# Nanobody designs against synaptotagmin

Target, synaptotagmin: MIKADPYVKIHLMQNGKRLKKKKTTIKKNTLNPYYNESFSFEVPFEQIQKVQVVVTVLDYDKIGKNDAIGKVFVGYNSTGAELRHWSDMLANPRRPIAQWHTLQVEEEVDAMLAVKK

Starting nanobody: DVQLQESGGGSVQAGGSLTLSCTASGLVFDFAFMGWYRQAPGKERELIATILKNSVPSYKDSVQGRFIITRDNTGDNTKSTVTLQMNRLKPEDTAVYYCNTLDLISGRDTWGQGTRVTVSS

Predicted structure:
């Protein structure tokens, strides 16, 4: 029987550094979690061009390391729907914009986040 | 490759206005910031205004309310123009002003050669 206790971590990143971290509550024993949670990040003017918002879905494990179910980021060096979402958000301040994103394998996303400038 | 050409610099008395223009040739997409940096003698280059697409710009506090950045792209994105209207100029605005693009996909910065602005008291 497959069991998951999912939660979501959100990191604000720049140049490989984690500037801020937020996380959701943990939903127990579900493969279809629903979160209705909001987080705010303050980004200084000088950083707005090169920040990334990294979303990681994890499976909570009390004893061991929590495994990433999947990961995605929007912002600097993103592509496709992720970059469109980021671009639309910056162009339309104070207007909520929703977007579907497909989670990717963590190692692949981490490689993209480590892109040499 | 994108190439940038600035124009509009010069000398002006304090309280005056100047308009800088920067034309990008090549390719500038919806996924590139365009903006202006400045560098005063002996100082580090600083970002003063930036804009993504044709929408709401961002400004450094020291120029907010005095400077206005606008951006106009051709429909096929082969030419983009960014303009910096500088009002109520002060001697401390004296600097070389650089147009810049930052491509969010590649992470590549492109810079113009700079245009000098001198504000006399």
């Amino acid at each position: 029987m497959i069991k998951a206790d999912p939660y979501v971590k959100i990191h604000l990143m720049q140049n490989g550094k984690r500037l801020k971290k937020k996380k959701t509550t943990i939903k127990k024993n579900t493969l279809n979690p629903y979160y209705n949670e909001s987080f705010s990040f303050e980004v200084p003017f000088e950083q707005i061009q090169k920040v990334q918002v990294v979303v990681t879905v994890l499976d909570y494990d009390k004893i061991g390391k929590n495994d990433a179910i999947g990961k995605v980021f929007v912002g600097y060096n993103s592509t496709g729907a992720e970059l469109r979402h980021w671009s639309d958000m910056l162009a339309n301040p104070r207007r909520p914009i929703a977007q579907w994103h497909t989670l990717q394998v963590e190692e692949e996303v981490d490689a993209m986040l480590a892109v040499k400038k | 490759d994108v190439q940038l050409q600035e124009s509009g610099g010069g000398s002006v008395q304090a309280g005056g206005s100047l308009t800088l223009s920067c034309t990008a040739s090549g390719l500038v997409f919806d996924f590139a910031f365009m903006g202006w940096y400045r560098q005063a003698p002996g100082k580090e280059r600083e970002l003063i205004a930036t804009i993504l697409k044709n929408s709401v710009p961002s400004y450094k506090d020291s120029v907010q309310g005095r400077f206005i950045i606008t951006r106009d792209n051709t429909g096929d994105n082969t030419k983009s123009t960014v303009t910096l209207q500088m009002n109520r100029l002060k001697p401390e605005d004296t600097a070389v002003y650089y147009c810049n693009t930052l491509d969010l996909i590649s992470g590549r910065d492109t810079w113009g050669q700079g245009t000098r602005v001198t504000v006399s008291s």

Nothing here comes from measurement; all structures and effects on binding are computed predictions.

## Design 1: Leu52Tyr and Leu104Trp

Leu52Tyr with Leu104Trp, against the starting nanobody: predicted worse. In the starting model, binder Leu52 in CDR2 rests on the target's helical residues Ser87 and Leu90. Binder Leu104 in CDR3 lies against target Tyr76 and Leu83, and its backbone hydrogen-bonds to that of target Asn77.

The double mutant cannot be placed reliably on the target. One or both rings may fit poorly where a leucine sat, but their effects cannot be separated. The starting nanobody remains the current lead.

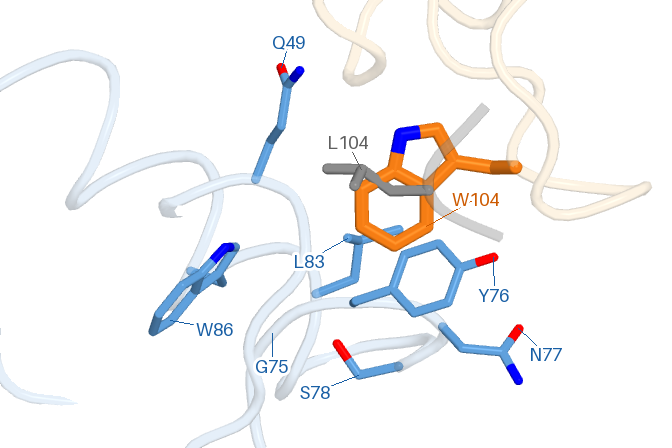
Leu104Trp, with the old side chain in gray, the new one in orange and target residues, including Tyr76, Asn77 and Leu83, in blue. These views use one predicted model apiece and draw its polar contacts as dashes; the description keeps to bonds found in a majority of the models.

## Design 2: Gly107Ala

Gly107Ala, in the binder's CDR3, is predicted to disfavor binding. The glycine makes a backbone hydrogen bond with target Tyr76, whereas the alanine variant has no dependable bound arrangement. An added methyl group could alter the local shape of the loop, though there are no new contacts to confirm this. The mutation is dropped.

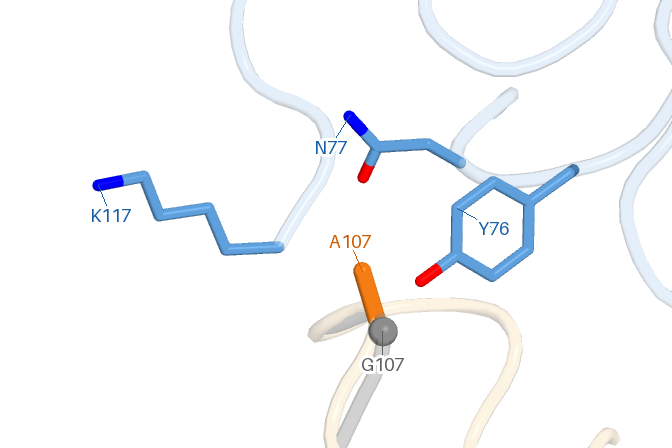
Gly107Ala beside target Tyr76, Asn77 and Lys117.

## Design 3: Asp109Glu

Asp109Glu strengthens predicted binding to the target. This CDR3 residue forms a salt bridge with target Lys50 both before and after the mutation. Glutamate keeps the negative charge and adds a methylene group, so the gain may come from a reach or flexibility that better suits the space beside the lysine. This design becomes the current lead, and Glu109 is carried forward.

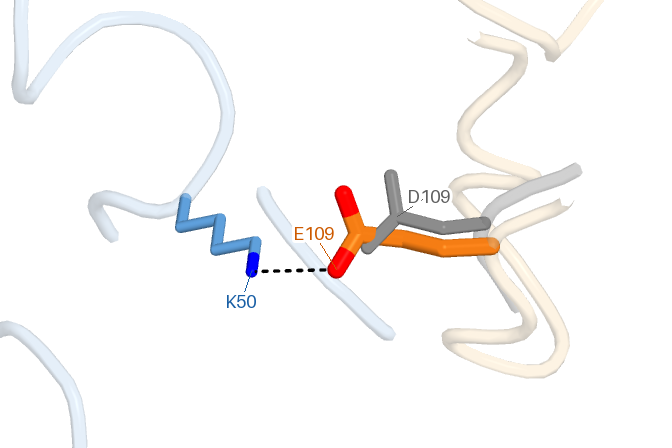
Asp109Glu and target Lys50.

## Design 4: Glu109Trp

Glu109Trp, compared with the current lead: predicted far worse. The glutamate that paired with target Lys50 gives way to a large, uncharged indole, and the model no longer settles on a convincing complex. Tryptophan cannot form the salt bridge, but its bulk and weak polarity may well matter more than the missing charge. Glu109 stays.

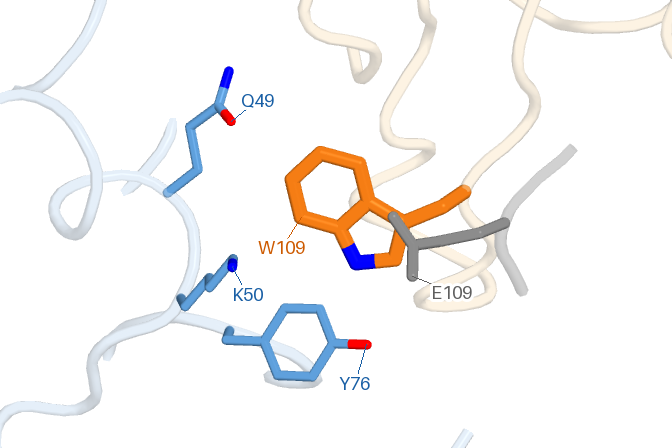
Glu109Trp with target Gln49, Lys50 and Tyr76.

## Design 5: Phe31Arg and Leu104Phe

Phe31Arg in CDR1 and Leu104Phe in CDR3 together strongly disfavor modelled binding. In the current lead, binder Phe31 covers target Leu83 and Ser87, while binder Leu104 meets the same Leu83 along with target Tyr76.

The variant's placement is uncertain. Arginine brings a charge to a largely nonpolar patch, and phenylalanine puts a rigid ring where a branched chain fitted. Either could disturb the packing around target Leu83, and neither is kept.

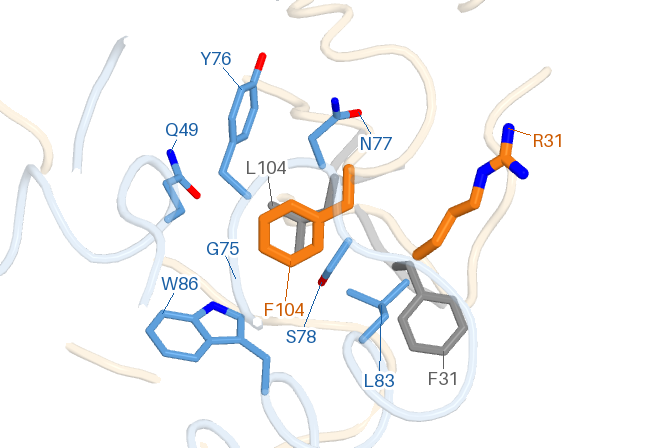
Leu104Phe and Phe31Arg, with target residues including Tyr76, Leu83 and Trp86.

## Design 6: Gly107Lys

Gly107Lys is expected to weaken binding. The lysine lies against target Tyr76 and Asn77, replacing the glycine's backbone hydrogen bond with Tyr76. Elsewhere, binder Tyr37 loses its hydrogen bond to target Gln49, binder Thr50 stops packing against that glutamine, and the salt bridge from binder Lys53 to target Asp88 disappears.

These scattered losses suggest that the nanobody shifts to accommodate the lysine, at a cost the new packing does not repay. The current lead is unchanged.

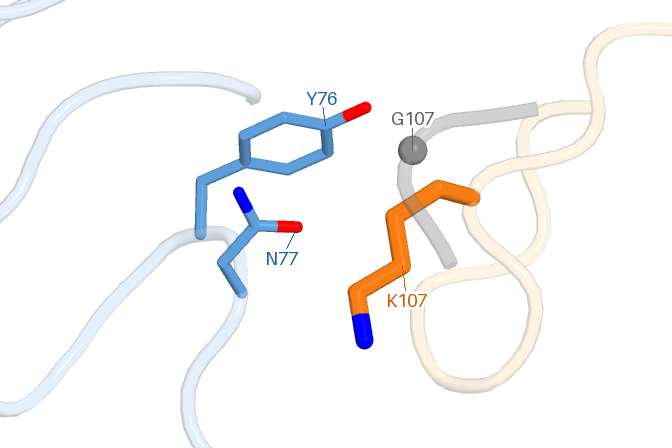
Gly107Lys next to target Tyr76 and Asn77.

## Design 7: Tyr59Trp

Tyr59Trp, relative to the current lead: computed to be much worse. Binder Tyr59 in CDR2 only grazes target Phe45, yet the tryptophan variant yields no trustworthy complex. So marginal a contact does not explain so large a loss. The bigger ring might disturb the neighboring binder residues Ser58 and Lys60, which both lean on target Phe45. Tyr59 is retained.

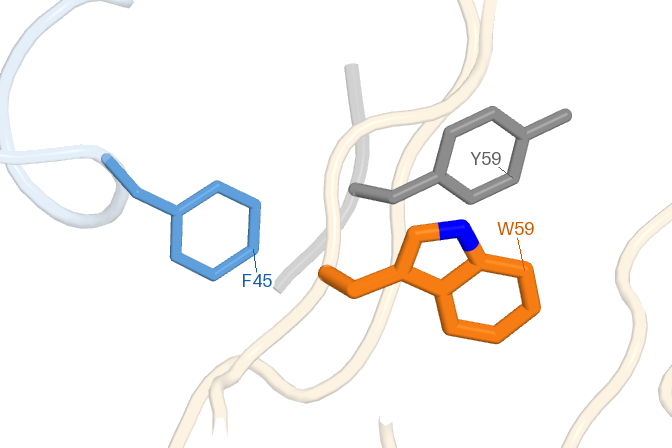
Tyr59Trp near target Phe45.

## Design 8: Leu52Ser and Ser106Tyr

Leu52Ser in CDR2, combined with Ser106Tyr in CDR3, is predicted to disfavor binding heavily. Beforehand, binder Leu52 sits against target Ser87 and Leu90, and binder Ser106 just brushes target Asn77. Afterwards, no binding mode is well defined.

Serine at position 52 would remove nonpolar cover from the target helix, while tyrosine at 106 adds bulk at the rim of the interface. The loss cannot be assigned to either alone, and both are discarded.

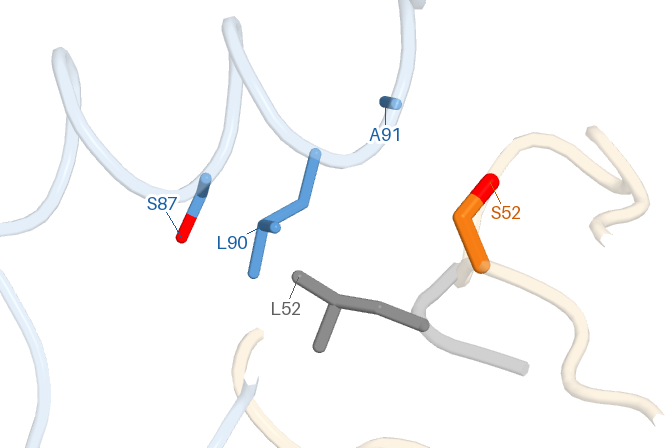
Leu52Ser facing target Ser87, Leu90 and Ala91.

## Design 9: Ile105Leu

Ile105Leu strengthens binding in the model. This CDR3 residue keeps its backbone hydrogen bond with target Asn77 and its contact with target Leu83, and now also reaches target Thr79. Moving the side-chain branch one carbon outward appears to fit the same nonpolar volume more closely to the surface.

The gain comes despite the loss of the salt bridge between binder Lys53 and target Asp88, which suggests that this pair is dispensable. The current lead now carries Leu105 and Glu109.

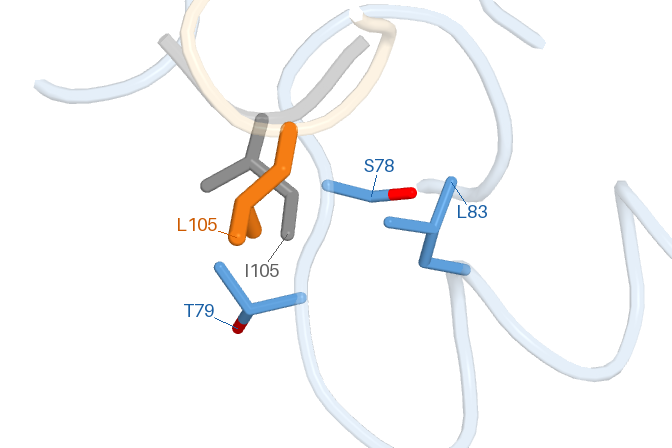
Ile105Leu with target Ser78, Thr79 and Leu83.

## Design 10: Leu52Phe

Leu52Phe, against the current lead: predicted about equivalent. Phenylalanine touches target Ser87 and Leu90 as leucine does, and neighboring binder Lys53 gains a hydrogen bond to target Ser87. This stretch of helix seems to have room for an aromatic ring, though the extra size brings no clear benefit by itself. The current lead stays as it is.

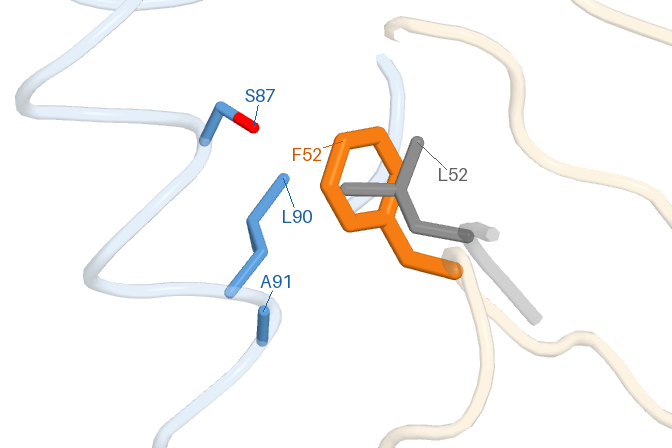
Leu52Phe beside target Ser87, Leu90 and Ala91.

## Design 11: Thr50Gly and Leu102Ile

Thr50Gly in CDR2 and Leu102Ile in CDR3 jointly disfavor predicted binding by a wide margin. Both original residues engage target Gln49: binder Thr50 hydrogen-bonds to it, and binder Leu102 nestles against it and target Lys50 and Tyr76.

The model cannot position the mutant with any certainty. Glycine removes the threonine's hydroxyl and loosens the backbone, while isoleucine changes the shape of a well-surrounded side chain. Either or both may be responsible, and the pair is dropped.

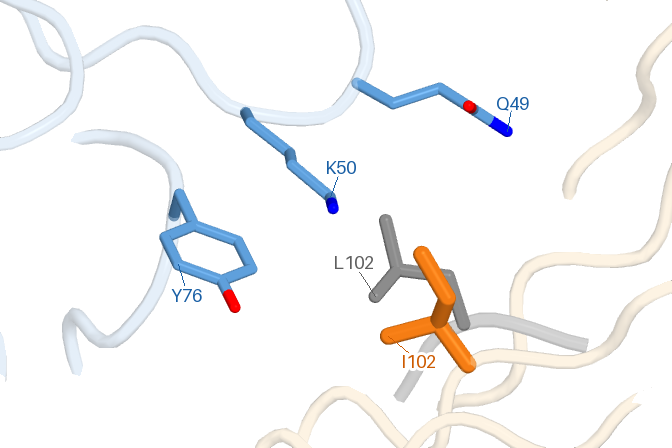
Leu102Ile overlaid on the earlier design's pose, with target Gln49, Lys50 and Tyr76.

## Design 12: Phe33Leu

Phe33Leu greatly weakens computed binding. The ring of binder Phe33 in CDR1 spans target Gln49 in a loop and target Leu90 in a helix. With leucine in its place, no reliable complex emerges. Since leucine is also hydrophobic, the result suggests that this site depends on the size and flat shape of the phenyl ring. Phe33 stays.

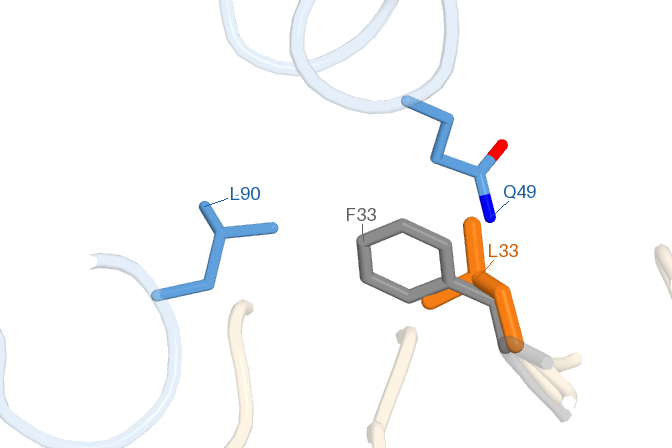
Phe33Leu superimposed on the earlier design's pose, with target Gln49 and Leu90.

## Design 13: Phe31Leu, Thr50Ser and Leu104Asn

Phe31Leu, Thr50Ser and Leu104Asn, compared with the current lead: predicted far worse. In the lead, binder Phe31 lies along target Leu83, Arg84 and Ser87, and binder Thr50 hydrogen-bonds to target Gln49. Binder Leu104 contacts target Tyr76 and Leu83 while bonding through its backbone to target Asn77.

How the variant would sit is unresolved. Each mutation removes nonpolar surface, and asparagine also puts a polar amide at a hydrophobic site. Poorer packing is a plausible shared cause, but no single mutation is isolated, and none is kept.

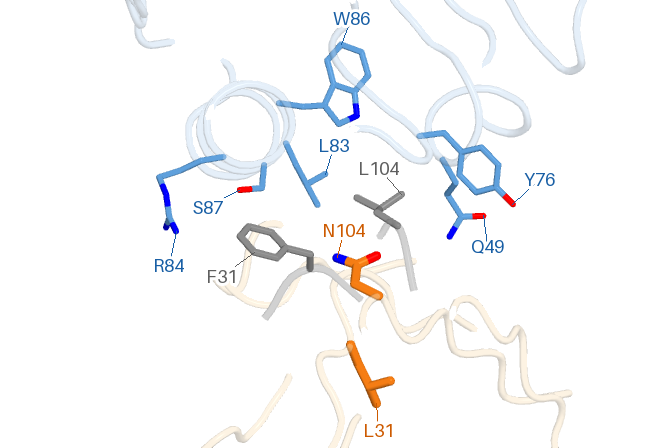
Leu104Asn and Phe31Leu laid onto the earlier design's pose, with target residues including Tyr76, Leu83, Arg84 and Ser87.

## Design 14: Glu109Gln

Glu109Gln, in CDR3, has a roughly neutral influence on predicted binding. The salt bridge with target Lys50 is reduced to a glancing contact, apparently at little cost.

Glutamine has the length of glutamate without its charge. Given the poorer predictions for the shorter aspartate and the bulky tryptophan, a flexible polar side chain of this length seems to matter more than the ion pair. The current lead keeps Glu109.

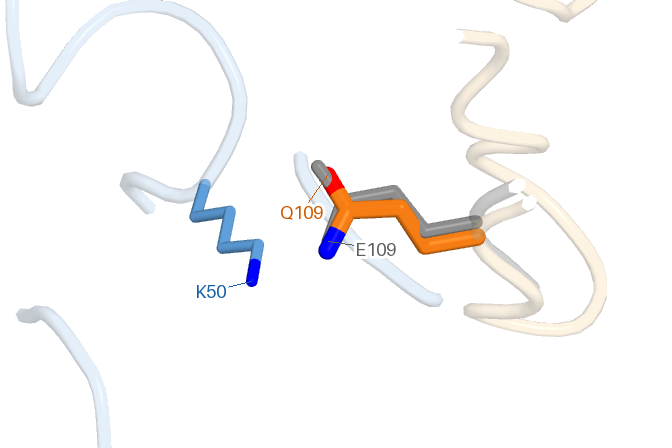
Glu109Gln and target Lys50.

## Design 15: Phe33Tyr

Phe33Tyr is predicted to weaken binding sharply. Tyrosine still rests against target Gln49 and Leu90, so the contacts alone do not account for the drop. One possibility is that the added hydroxyl is shielded from water without finding a hydrogen-bond partner. Taken with Phe33Leu, this points to a site that is sensitive to both shape and polarity. The mutation is not adopted.

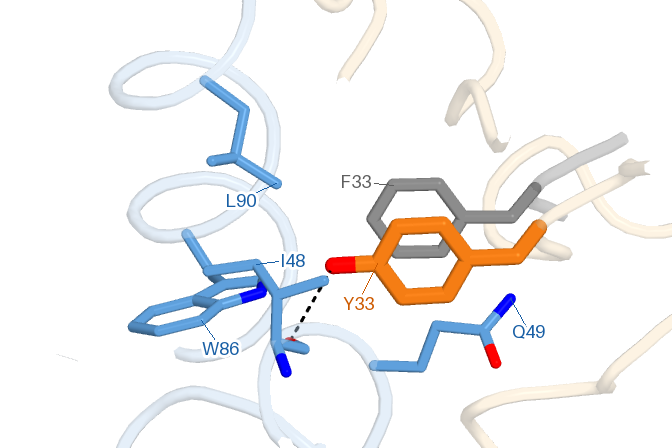
Phe33Tyr among target Ile48, Gln49, Trp86 and Leu90.

## Design 16: Leu52Phe and Ser58Tyr

Leu52Phe with Ser58Tyr, against the current lead: predicted better. Binder Phe52 keeps the contacts with target Ser87 and Leu90, and binder Lys53 again gains a hydrogen bond to that serine. Further along CDR2, Tyr58 meets target Phe45 as Ser58 did, but offers it a much broader, aromatic surface.

Because Leu52Phe alone is about neutral on the same background in design 10, the gain probably comes from Tyr58, by itself or in concert with Phe52. Both mutations enter the current lead.

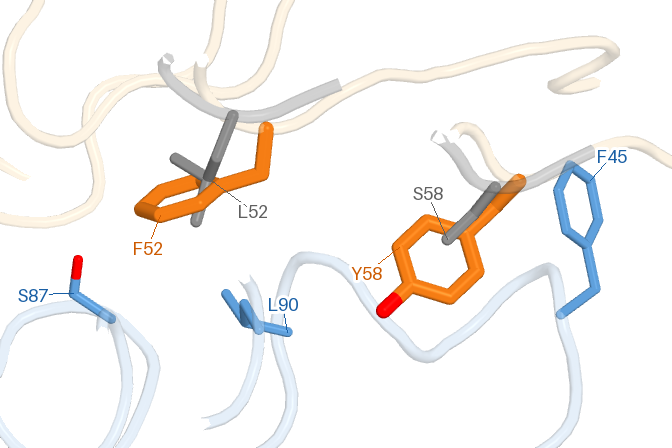
Leu52Phe and Ser58Tyr with target Phe45, Ser87 and Leu90.

## Design 17: Val28Ser, Ala32Ser and Gly107Gln

Val28Ser and Ala32Ser in CDR1, together with Gly107Gln in CDR3, favor binding in the model. Binder positions 28 and 32 make no lasting contact with the target before or after. Binder Gln107 lies against target Asn77, replacing the glycine's backbone hydrogen bond with target Tyr76.

The interface also adjusts elsewhere. Binder Phe52 now reaches target Ala91, and binder Ser55 hydrogen-bonds to that alanine's backbone. In exchange, binder Lys53 loses its bond to target Ser87, binder Leu104 its backbone pairing with target Asn77, and binder Leu105 its contact with target Thr79.

Alanine and lysine at position 107 each fare worse than glycine, so glutamine may suit the site specifically, or the serines may help indirectly by shaping CDR1. These explanations cannot be told apart. All three mutations pass into the current lead.

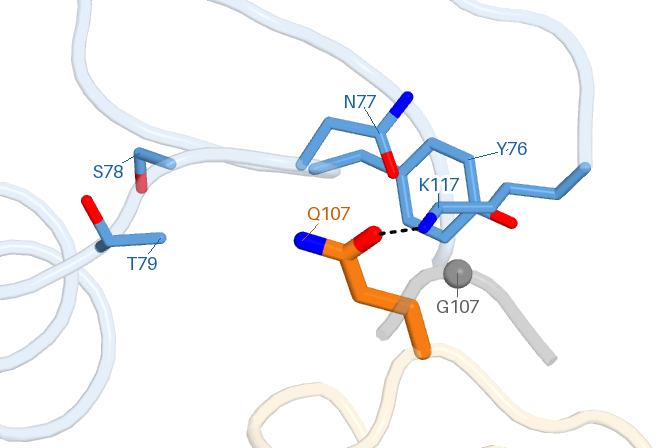
Gly107Gln with target residues including Tyr76, Asn77 and Thr79.

## Design 18: Phe33Trp, Phe52Ile and Leu102Asp

Phe33Trp, Phe52Ile and Leu102Asp together weaken predicted binding severely. Binder Trp33 keeps target Gln49 and Leu90 and adds Ile48, while binder Ile52 keeps target Ser87 and Leu90 but loses Ala91. Binder Asp102 trades the leucine's packing against target Gln49, Lys50 and Tyr76 for a salt bridge with Lys50. Binder Tyr58 gains a hydrogen bond to the backbone of target Leu90, and binder Ser55 loses its bond to target Ala91.

New contacts need not mean a better design. Stripping water from an aspartate may cost more than the salt bridge returns, and tryptophan may crowd its site, though no mutation is isolated here. The set is discarded.

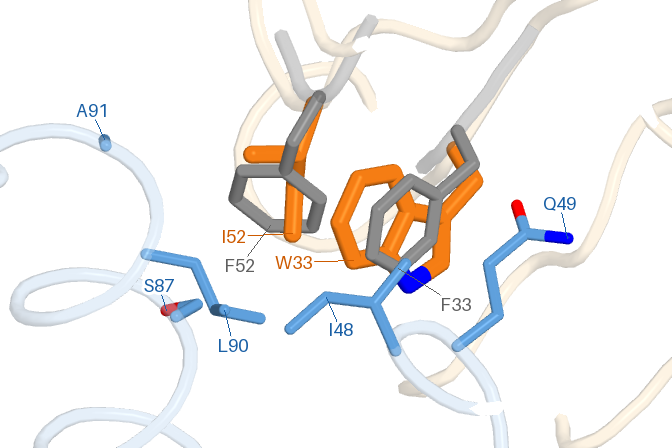
Phe33Trp and Phe52Ile with target Ile48, Gln49, Ser87, Leu90 and Ala91.

## Design 19: Phe52Lys and Val56Ala

Phe52Lys with Val56Ala, relative to the current lead: computed to be far worse. In the lead, binder Phe52 covers target Ser87, Leu90 and Ala91, and binder Val56 touches target Pro93 just beyond the helix. The variant gives no credible bound structure. A charge at position 52 and a shorter side chain at 56 could each spoil the fit of CDR2 to this mostly nonpolar surface. Neither is kept.

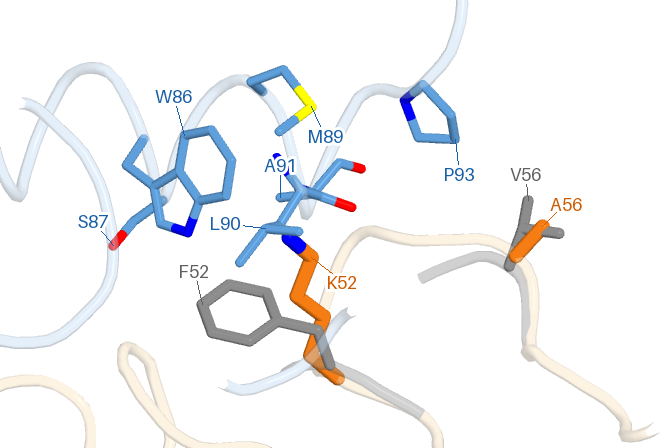
Phe52Lys and Val56Ala overlaid on the earlier design's pose, with target residues including Ser87, Leu90, Ala91 and Pro93.

## The resulting nanobody

Design 17 is the best overall, with a confidently modelled interface and predicted binding far better than that of the starting nanobody. It carries Val28Ser, Ala32Ser, Leu52Phe, Ser58Tyr, Ile105Leu, Gly107Gln and Asp109Glu.

Final sequence: DVQLQESGGGSVQAGGSLTLSCTASGLSFDFSFMGWYRQAPGKERELIATIFKNSVPYYKDSVQGRFIITRDNTGDNTKSTVTLQMNRLKPEDTAVYYCNTLDLLSQRETWGQGTRVTVSS

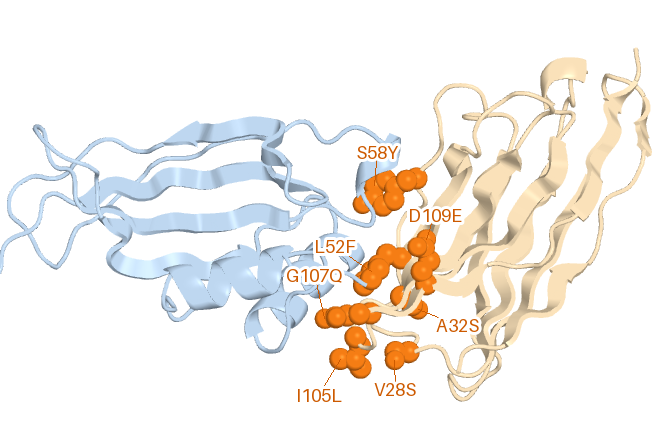
The whole final complex, with the target in pale blue, the binder in pale orange and the side chains that differ from the start as orange spheres.

## What this target wants from a binder

The predictions favor closely fitted nonpolar side chains along the target helix from Leu83 to Ala91 and on the adjoining loops. Binder Phe33 is the clearest case, since leucine and tyrosine are each far worse. Binder position 52 accepts leucine or phenylalanine. Binder Phe31, Val56, Leu102 and Leu104 complete this surface and are best preserved, although they are only changed in combinations. Leucine is preferred to isoleucine at binder position 105, even though its contact with target Thr79 does not persist in the final model.

Around target Phe45, the models favor an aromatic residue at binder position 58, alongside framework Leu47 and Lys60, the latter also pairing with target Glu46. Polar contacts come from binder Tyr37 and Thr50 to target Gln49, and from binder Ser55 to the backbone of target Leu90 and Ala91. Facing target Lys50, binder position 109 does best with glutamate or glutamine. Glutamine at binder position 107 is supported only in company with Ser28 and Ser32.

The predictions argue against tryptophan at binder positions 59 and 109, and against alanine or lysine at 107. They also disfavor every tested combination that puts a charged or small polar residue at binder position 31, 52, 102 or 104, even when a new salt bridge forms.